Scientist: What is the target?

Colleague: A DUF317 domain-containing protein from Streptomyces, possibly just one domain of it. The site combines several strands, rich in aromatic side chains, with neighbouring loops.

Scientist: The target sequence is: MWFETSPRHLAGRGDPRHITQALRAAGWSNHSDPDYPHVILASPDQRYALALEPENESYSKWWRISCTSDTENWYAQFGGNTPVEILAGFTDALLAPIPQTAPDVWSTLTAAGWSYTRDERGHELAEHPDGIMQLRRWNRTTSWNTGFIACALLPDSLGGQETVWEAHLGNAPHLAAAFATALVDPAPVARAEFDVPHSHLVTQKPGGRQGNDLAKQHAARLAQARAAAVRNRRTALTTQPIPSSAPAAPIAAGPRR

The starting binder, a nanobody, is: QVQLQESGGGLVQAGGSLRLSCAASGNISIFDTMGWYRQAPGKEREFVAGINDFQTKYADSVKGRFTISRDNAKNTVYLQMNSLKPEDTAVYYCAAVRMRSSAEYWGQGTQVTVSS

Modelled complex:
């Protein structure tokens, strides 16, 4: 039985097939080792690589996505409790043309009621009214790695903070904006009862007799990803050889456990 | 609060090598980025090398000669400096960044002097 779960930023990971099957439907090639509990995908044009490694060692590195091209290089990573419907904002934007004008990440969040500040060093912060969810842009000149960081943080019993999930979105504003749009969407997401990190922080309502509606919604999502691949083929007259290797996946941080 | 302490500086002849260490008083796995910067007398502080969970990066002036690494078990970041030149003479600073809190941590620096 599934439940309509809100707010989505606290709804937990969901089903990773929401991401991986959509990318496969869009023509991403599978480079996974079937004996290993991971998913490794590469975009048809070899620009993007995605790794999903659901491990118990480093929760912050379950999803790793990289871009390698003549004009663009970045890394993004997403923690294991990043809701797949929010992550889908980022990954679906990889299937679309890069917009000519960079979207305004901050106006999307402030229109949804988030606060916004910019400090004297140029760092930008938007915070959800719940005091848990935040999105930050790191702009310090002393850092060679700039980008957008999204965090869901709770106070812990020792005066510190518990990380519910954390995502480093890279430095492409259109991807951060797509992520932010998915993040602020008030529509509930489907979860099994109590299959959330902190059940007391979410509202769960029974989905009733809508189980086959979820299957239909998923099939529609896959069809949309296939249609995007067809449109891309119609607009591109390229013959791409089967690659001898996929674009480099992000380097794993440590041993599996 | 996390403190960073550099060591390993000193006087060396051109062509020689030094290994700098940056020991942290706390768990370095919380930092998004750690790195080395240097400042020669009368000049602005400049980036030397950086490391995060995905990659290393080097200033063009040190590529191929310097190597950054880290040991999370020892809470230490290293800078191996080979083929040293007189223009490498500077105070070398270790820095660590935690982006989600806008926090920067700096060591007090260690002097490296390369004689011709």
């Amino acid at each position: 039985m599934w439940f309509e779960t809100s707010p989505r930023h606290l709804a937990g990971r969901g089903d990773p097939r929401h991401i991986t099957q959509a990318l496969r439907a869009a023509g991403w090639s599978n480079h996974s080792d079937p004996d290993y509990p991971h998913v490794i995908l590469a975009s048809p044009d070899q620009r993007y690589a995605l790794a999903l490694e659901p491990e118990n060692e480093s929760y912050s590195k379950w999803w790793r996505i990289s871009c390698t091209s003549d004009t663009e290089n970045w890394y993004a990573q997403f923690g294991g409790n990043t809701p797949v419907e929010i992550l889908a904002g980022f990954t679906d934007a990889l299937l679309a043309p890069i917009p000519q004008t960079a979207p305004d990440v901050w106006s999307t969040l402030t229109a949804a009621g988030w606060s916004y500040t910019r400090d004297e060093r140029g760092h930008e912060l938007a915070e959800h009214p719940d005091g848990i969810m935040q999105l930050r842009r790191w702009n310090r000149t002393t850092s060679w790695n700039t980008g957008f960081i999204a965090c869901a943080l709770l106070p812990d019993s020792l005066g510190g903070q518990e990380t519910v999930w954390e995502a480093h979105l890279g430095n492409a504003p259109h991807l951060a904006a797509a992520f932010a749009t998915a993040l602020v969407d008030p529509a509930p997401v489907a979860r099994a009862e109590f299959d959330v990190p902190h059940s007391h922080l979410v509202t769960q309502k029974p989905g009733g007799r809508q189980g086959n509606d979820l299957a239909k919604q998923h099939a529609a999502r896959l069809a949309q990803a296939r249609a995007a691949a067809v449109r891309n083929r119609r607009t591109a007259l390229t013959t791409q050889p089967i690659p001898s290797s996929a674009p480099a996946a992000p380097i794993a941080a440590g041993p599996r456990r | 609060q996390v403190q960073l302490q550099e060591s390993g500086g000193g006087l060396v002849q051109a062509g020689g090598s030094l290994r700098l260490s940056c020991a942290a008083s706390g768990n370095i796995s919380i930092f998004d980025t750690m790195g080395w910067y240097r400042q020669a007398p009368g000049k602005e502080r400049e980036f030397v090398a950086g490391i995060n969970d995905f990659q290393t990066k080097y200033a063009d002036s040190v590529k191929g000669r310097f190597t950054i690494s880290r040991d999370n078990a020892k809470n230490t970041v290293y800078l191996q400096m080979n083929s040293l030149k007189p223009e490498d003479t500077a105070v070398y600073y270790c820095a660590a960044v935690r982006m989600r809190s806008s926090a920067e941590y700096w060591g007090q620096g260690t002097q490296v002097t390369v004689s011709s």

Colleague: Numbering runs sequentially along each chain, with no antibody scheme. All structures and binding effects here come from computer prediction, not laboratory measurement. Each variant is built on the incumbent, the best design so far, and compared with it.

Scientist: Is Ser102Pro, in the binder's CDR3, predicted to be beneficial, detrimental or neutral?

Colleague: Beneficial, so it enters the incumbent. Serine hydrogen-bonds to the target's Arg121 and Arg136, whereas proline rests against its His123 and Trp138. A rigid ring may suit these flat side chains, though the pose also shifts, changing contacts elsewhere.

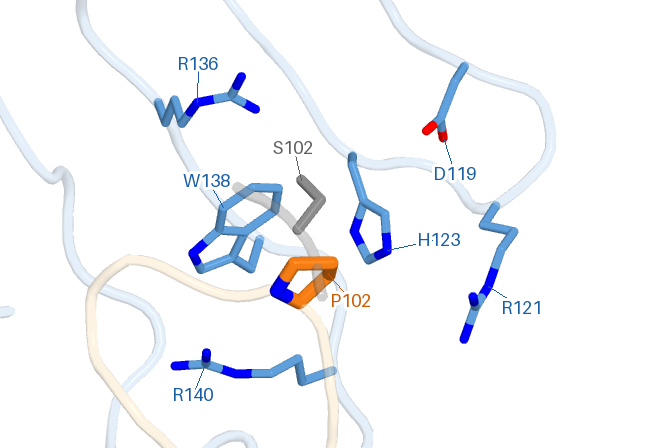
Ser102Pro near target His123, Arg136 and Trp138, with the old side chain gray, the new one orange and target residues blue. These views use one predicted model apiece and draw its polar contacts as dashes; the description keeps to bonds found in a majority of the models.

Scientist: Would Gly50Pro in CDR2, with Val97Leu and Glu104Lys in CDR3, be a predicted gain or loss?

Colleague: A large loss, with no reliable pose. In the incumbent, Gly50 grazes target Trp144, Val97 leans on Arg140, and Glu104 hydrogen-bonds to Thr141 and Thr142. Placing lysine beside the target's positive Arg140 could be costly, but the three edits cannot be separated.

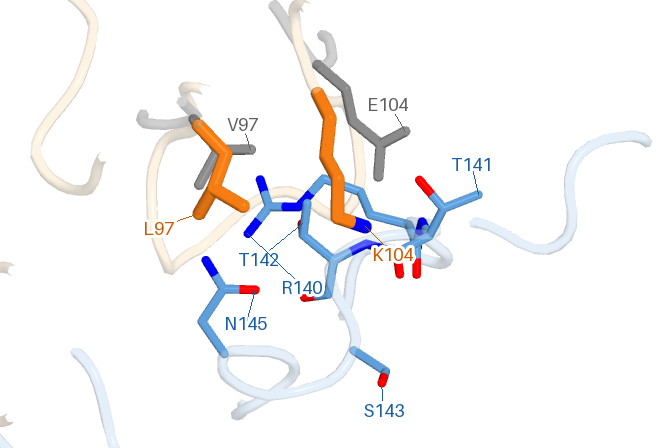
Glu104Lys and Val97Leu, overlaid on the incumbent's pose, near target Arg140, Thr141 and Thr142.

Scientist: Is the computed effect of Pro102Leu on affinity positive, negative or null?

Colleague: Strongly negative, leaving no convincing complex. Leucine is also nonpolar, so proline's compact shape or backbone restraint probably matters against the target's His123 and Trp138.

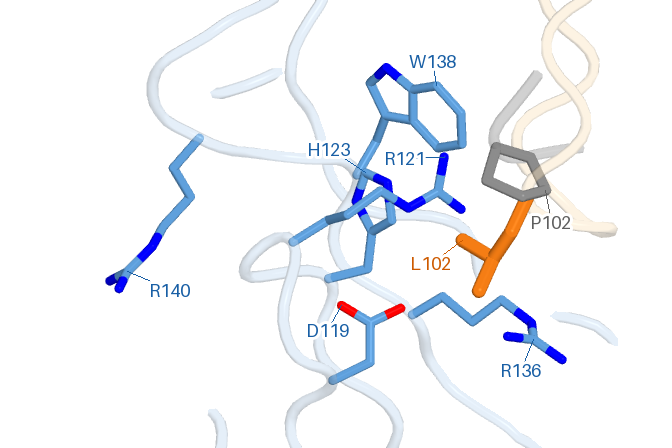
Pro102Leu near target His123 and Trp138.

Scientist: Are Asp53Glu and Phe54Met in CDR2, plus Arg100Ile in CDR3, expected to harm or help the complex?

Colleague: They are very harmful, and the pose becomes uncertain. Asp53 forms a salt bridge with target Lys61, Phe54 lies against Arg64 and Tyr75, and Arg100 pairs with Glu166. The variant lengthens an acid, removes a ring and removes a charge, any of which could be responsible.

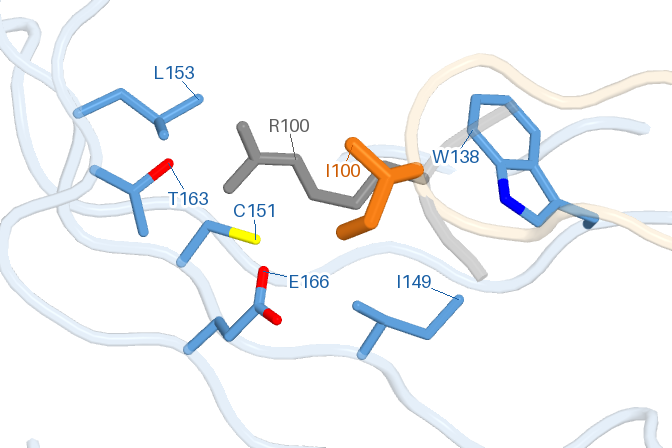
Arg100Ile, overlaid on the incumbent's pose, near target Cys151, Thr163 and Glu166.

Scientist: After Asp53Asn and Lys57Arg in CDR2 and Ser101Arg in CDR3, is the binder predicted to attach better?

Colleague: No, far less well, with no dependable placement. Asparagine lacks the charge that pairs with target Lys61. Lys57 contacts the target's Asn73 and Trp144, while Ser101 bonds through its backbone to Arg140, where another arginine might be repelled. No single edit can be blamed.

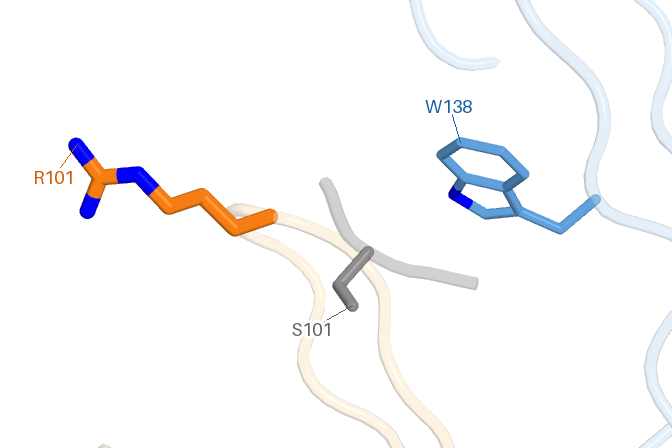
Ser101Arg, overlaid on the incumbent's pose, near target Trp138.

Scientist: How would you label the prediction for Arg100Ile alone?

Colleague: Highly detrimental, again without a credible pose. Besides pairing with target Glu166, the arginine hydrogen-bonds to Thr163 and touches Cys151. Short, branched isoleucine offers neither reach nor a polar tip, which plausibly explains the drop.

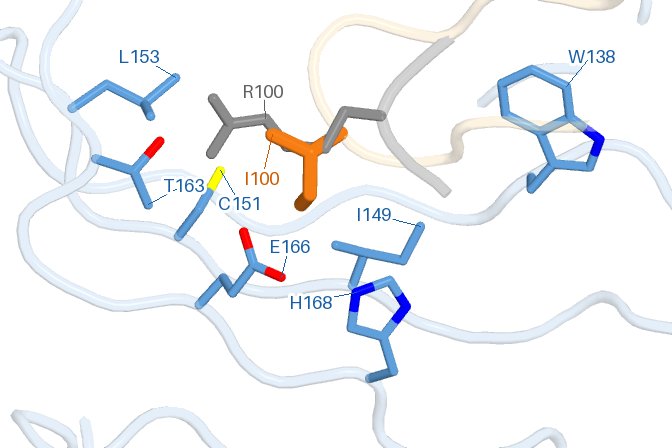
Arg100Ile near target Cys151, Thr163 and Glu166.

Scientist: Do Asn52Met in CDR2 and Ser101Arg together give a modelled gain or loss?

Colleague: A heavy loss, and the binder finds no clear position. Asn52 sits against target Tyr75, where methionine may be too long. Ser101Arg is again a suspect beside the target's Arg140, but it is not isolated.

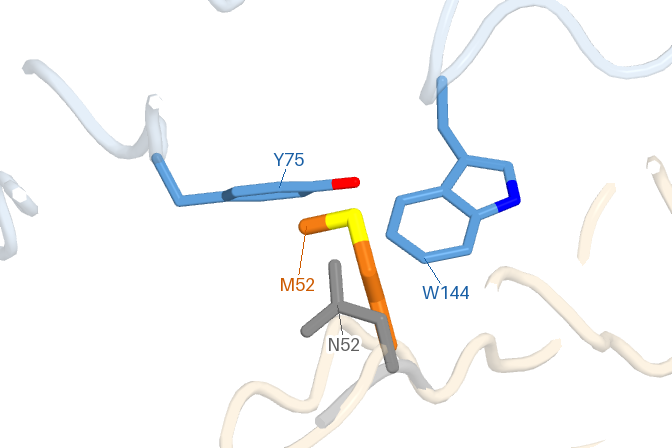
Asn52Met, overlaid on the incumbent's pose, near target Tyr75 and Trp144.

Scientist: What is the sign of the predicted effect of Gln55Ile, in CDR2?

Colleague: Positive, and this becomes the incumbent. Glutamine hydrogen-bonds to target Asn73 and touches Tyr75. Isoleucine gives up that bond and nestles among Trp74, Tyr75 and Trp144, an aromatic patch that seems to favor a hydrophobic partner. The binder's framework Tyr37 also gains a hydrogen bond to the backbone of target Thr142.

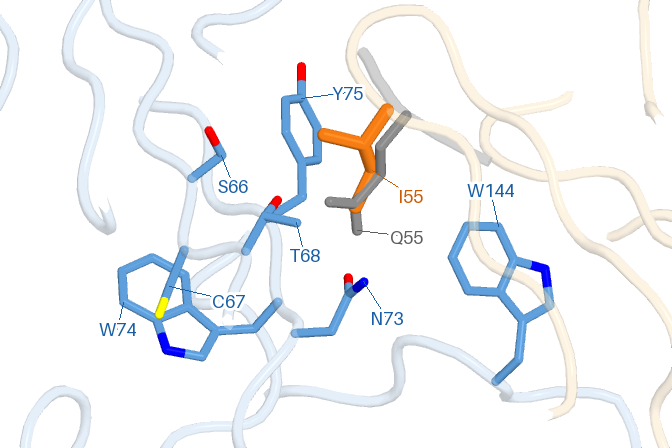
Gln55Ile among target Asn73, Trp74, Tyr75 and Trp144.

Scientist: Is Arg100Tyr harmful or helpful in the prediction?

Colleague: Very harmful in this incumbent. Tyrosine cannot keep arginine's salt bridge to target Glu166, and without a trustworthy pose there is no evidence of replacement contacts. That may account for the result in these surroundings.

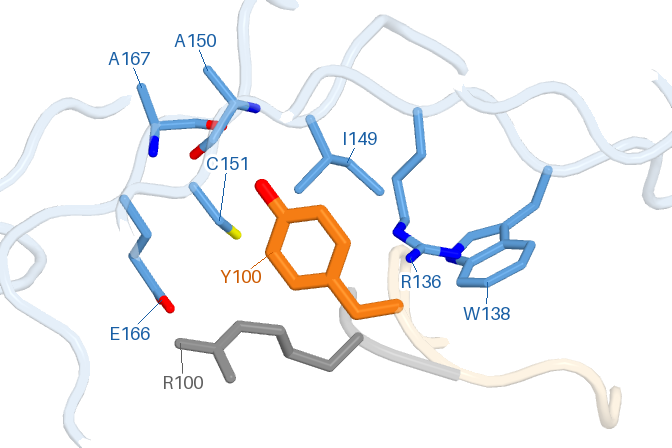
Arg100Tyr, overlaid on the incumbent's pose, near target Ile149, Cys151 and Glu166.

Scientist: With Met34Phe in CDR1, plus Asp53Arg and Phe54Tyr, should we expect better attachment?

Colleague: No, much poorer attachment is predicted, although a pose remains. Phe34 keeps the backbone hydrogen bond to target Trp144, and Tyr54 adds a hydrogen bond to Arg64. Arg53 pairs with the target's Glu57 but puts positive charge near Lys61, aspartate's former partner. That repulsion is a plausible cause, though not tested alone.

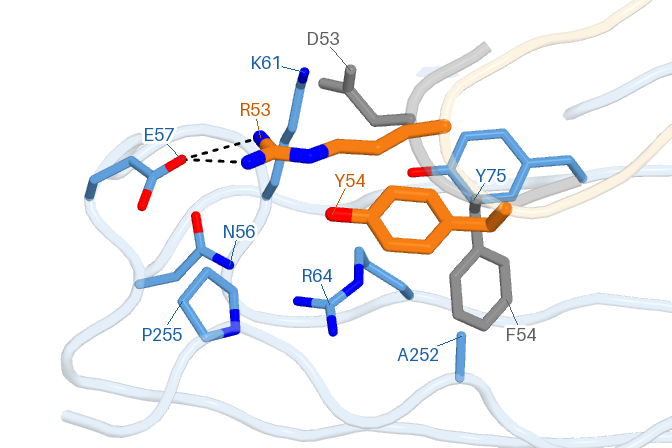
Phe54Tyr and Asp53Arg near target Glu57, Lys61, Arg64 and Tyr75.

Scientist: Are Met99Tyr and Ser101Glu, both in CDR3, computed to be beneficial, detrimental or neutral?

Colleague: Beneficial, and both carry forward. Tyr99 retains methionine's contacts with target Trp138, Ile149 and His168, and its broad ring also reaches Gln77. Glu101 keeps serine's backbone bonds to Trp138 and Arg140. Its charge may suit that arginine, but no salt bridge appears, and the credit cannot be divided.

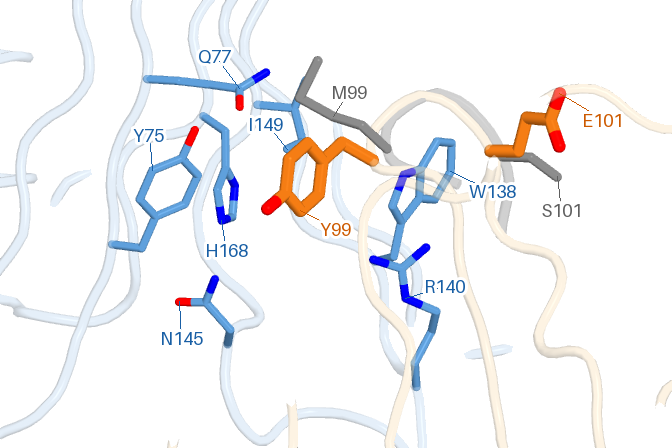
Met99Tyr and Ser101Glu near target Gln77, Trp138, Arg140, Ile149 and His168.

Scientist: Would Met34Leu, Asn52Asp and Arg100Tyr together be a predicted gain or loss?

Colleague: A gain, and all three join the incumbent. Leu34, like methionine, only brushes target Trp144. Asp52 stays against Tyr75, adding contact with Trp144 and a hydrogen bond to Asn145. Tyr100 gives up the salt bridge but lies against Ile149, Glu166 and Ala167, hydrogen-bonding to Gln77 and the backbone of His168.

The same tyrosine was a large loss earlier, so context matters. Its companion edits, or the binder's newly acquired Tyr99 and Glu101, may let it settle.

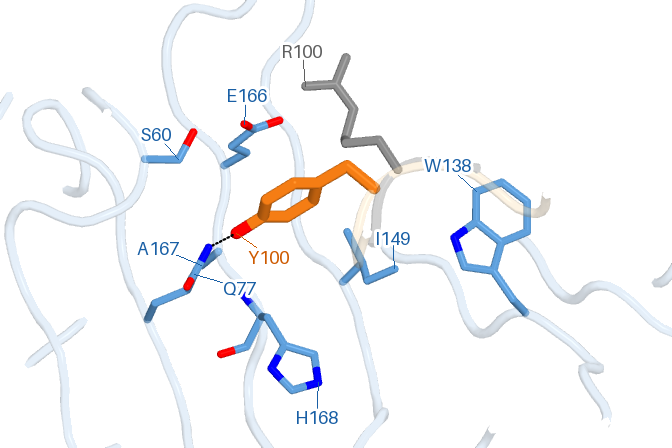
Arg100Tyr near target Gln77, Ile149, Glu166, Ala167 and His168.

Scientist: Is the modelled effect of Val97Ser positive, negative or null?

Colleague: Negative. Valine presses against target Arg140 and Thr142, whereas serine makes no lasting contact. The pose shifts, and despite a new salt bridge from binder Asp32 to target Lys61, the binder's Asp52 loses hold of Tyr75 and Asn145. Valine's nonpolar bulk probably helps seat the loop.

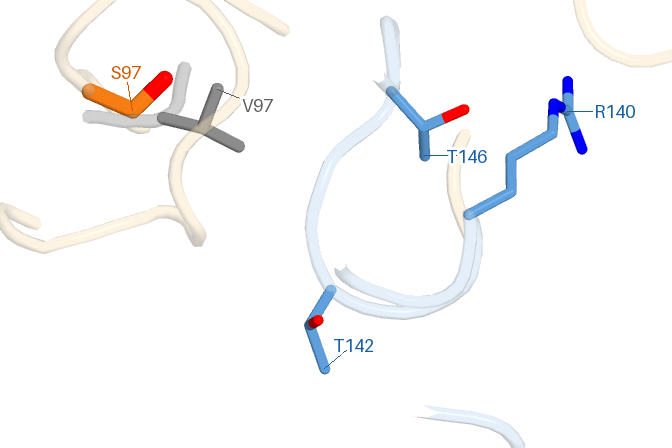
Val97Ser near target Arg140, Thr142 and Thr146.

Scientist: Is Thr33Ser, in CDR1, predicted to harm or help?

Colleague: Neither; it is roughly neutral, so the incumbent stays. Threonine rests on target Trp144, while serine hydrogen-bonds to Trp144 and Asn145. Binder Tyr99 also loses contact with target Thr146. The new bonds seem to offset the lost packing.

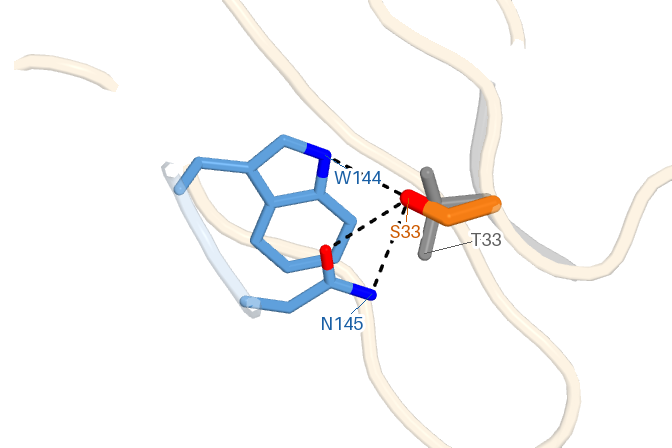
Thr33Ser beside target Trp144 and Asn145.

Scientist: Does the binder attach better after Asp53Glu alone, according to the prediction?

Colleague: No, far less well, with no well-defined pose. Glutamate keeps the negative charge that pairs with target Lys61 but is one carbon longer. This suggests that the position needs aspartate's geometry as well as its charge.

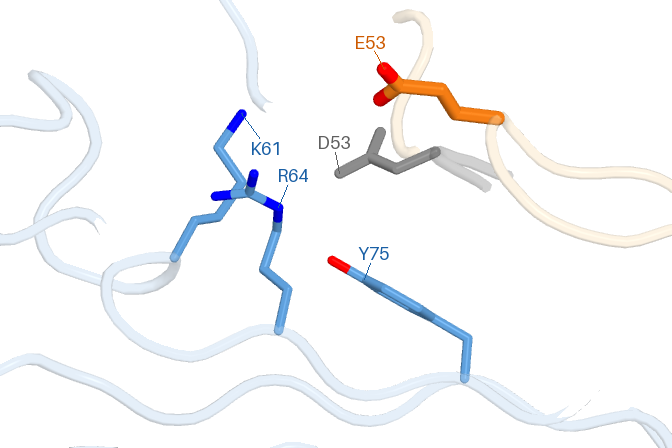
Asp53Glu near target Lys61, Arg64 and Tyr75.

Scientist: Which design comes out best overall?

Colleague: The one carrying Met34Leu, Asn52Asp, Gln55Ile, Met99Tyr, Arg100Tyr, Ser101Glu and Ser102Pro. It is predicted to bind far better than the start, with a confidently modelled interface.

Its sequence is: QVQLQESGGGLVQAGGSLRLSCAASGNISIFDTLGWYRQAPGKEREFVAGIDDFITKYADSVKGRFTISRDNAKNTVYLQMNSLKPEDTAVYYCAAVRYYEPAEYWGQGTQVTVSS

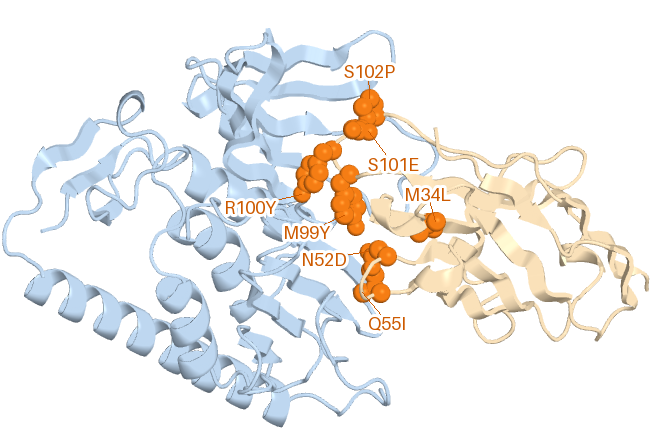
The final complex, with the target pale blue, the binder pale orange and side chains that differ from the start as orange spheres.

Scientist: What does this target want from a binder?

Colleague: The predictions favor covering its aromatic patch around Trp74, Tyr75 and Trp144 with a hydrophobic residue such as Ile55, supported by the binder's Phe47, Phe54 and Asp52. Binder position 53 wants a short acid facing target Lys61, and position 33 accepts threonine or serine.

In CDR3, they favor valine at 97 against the target's Arg140 and Thr142, and proline at 102 against its His123 and Trp138. Binder Glu101 and Glu104 hydrogen-bond along the Trp138 to Thr142 stretch. Tyrosines at 99 and 100 cover the area around target Gln77 and His168, but Tyr100 is favored only alongside the other edits.

Avoid glutamate at 53, serine at 97, isoleucine at 100 and leucine at 102. Added positive charge near the target's Lys61 or Arg140 also looks unfavorable, though that evidence comes only from combined edits.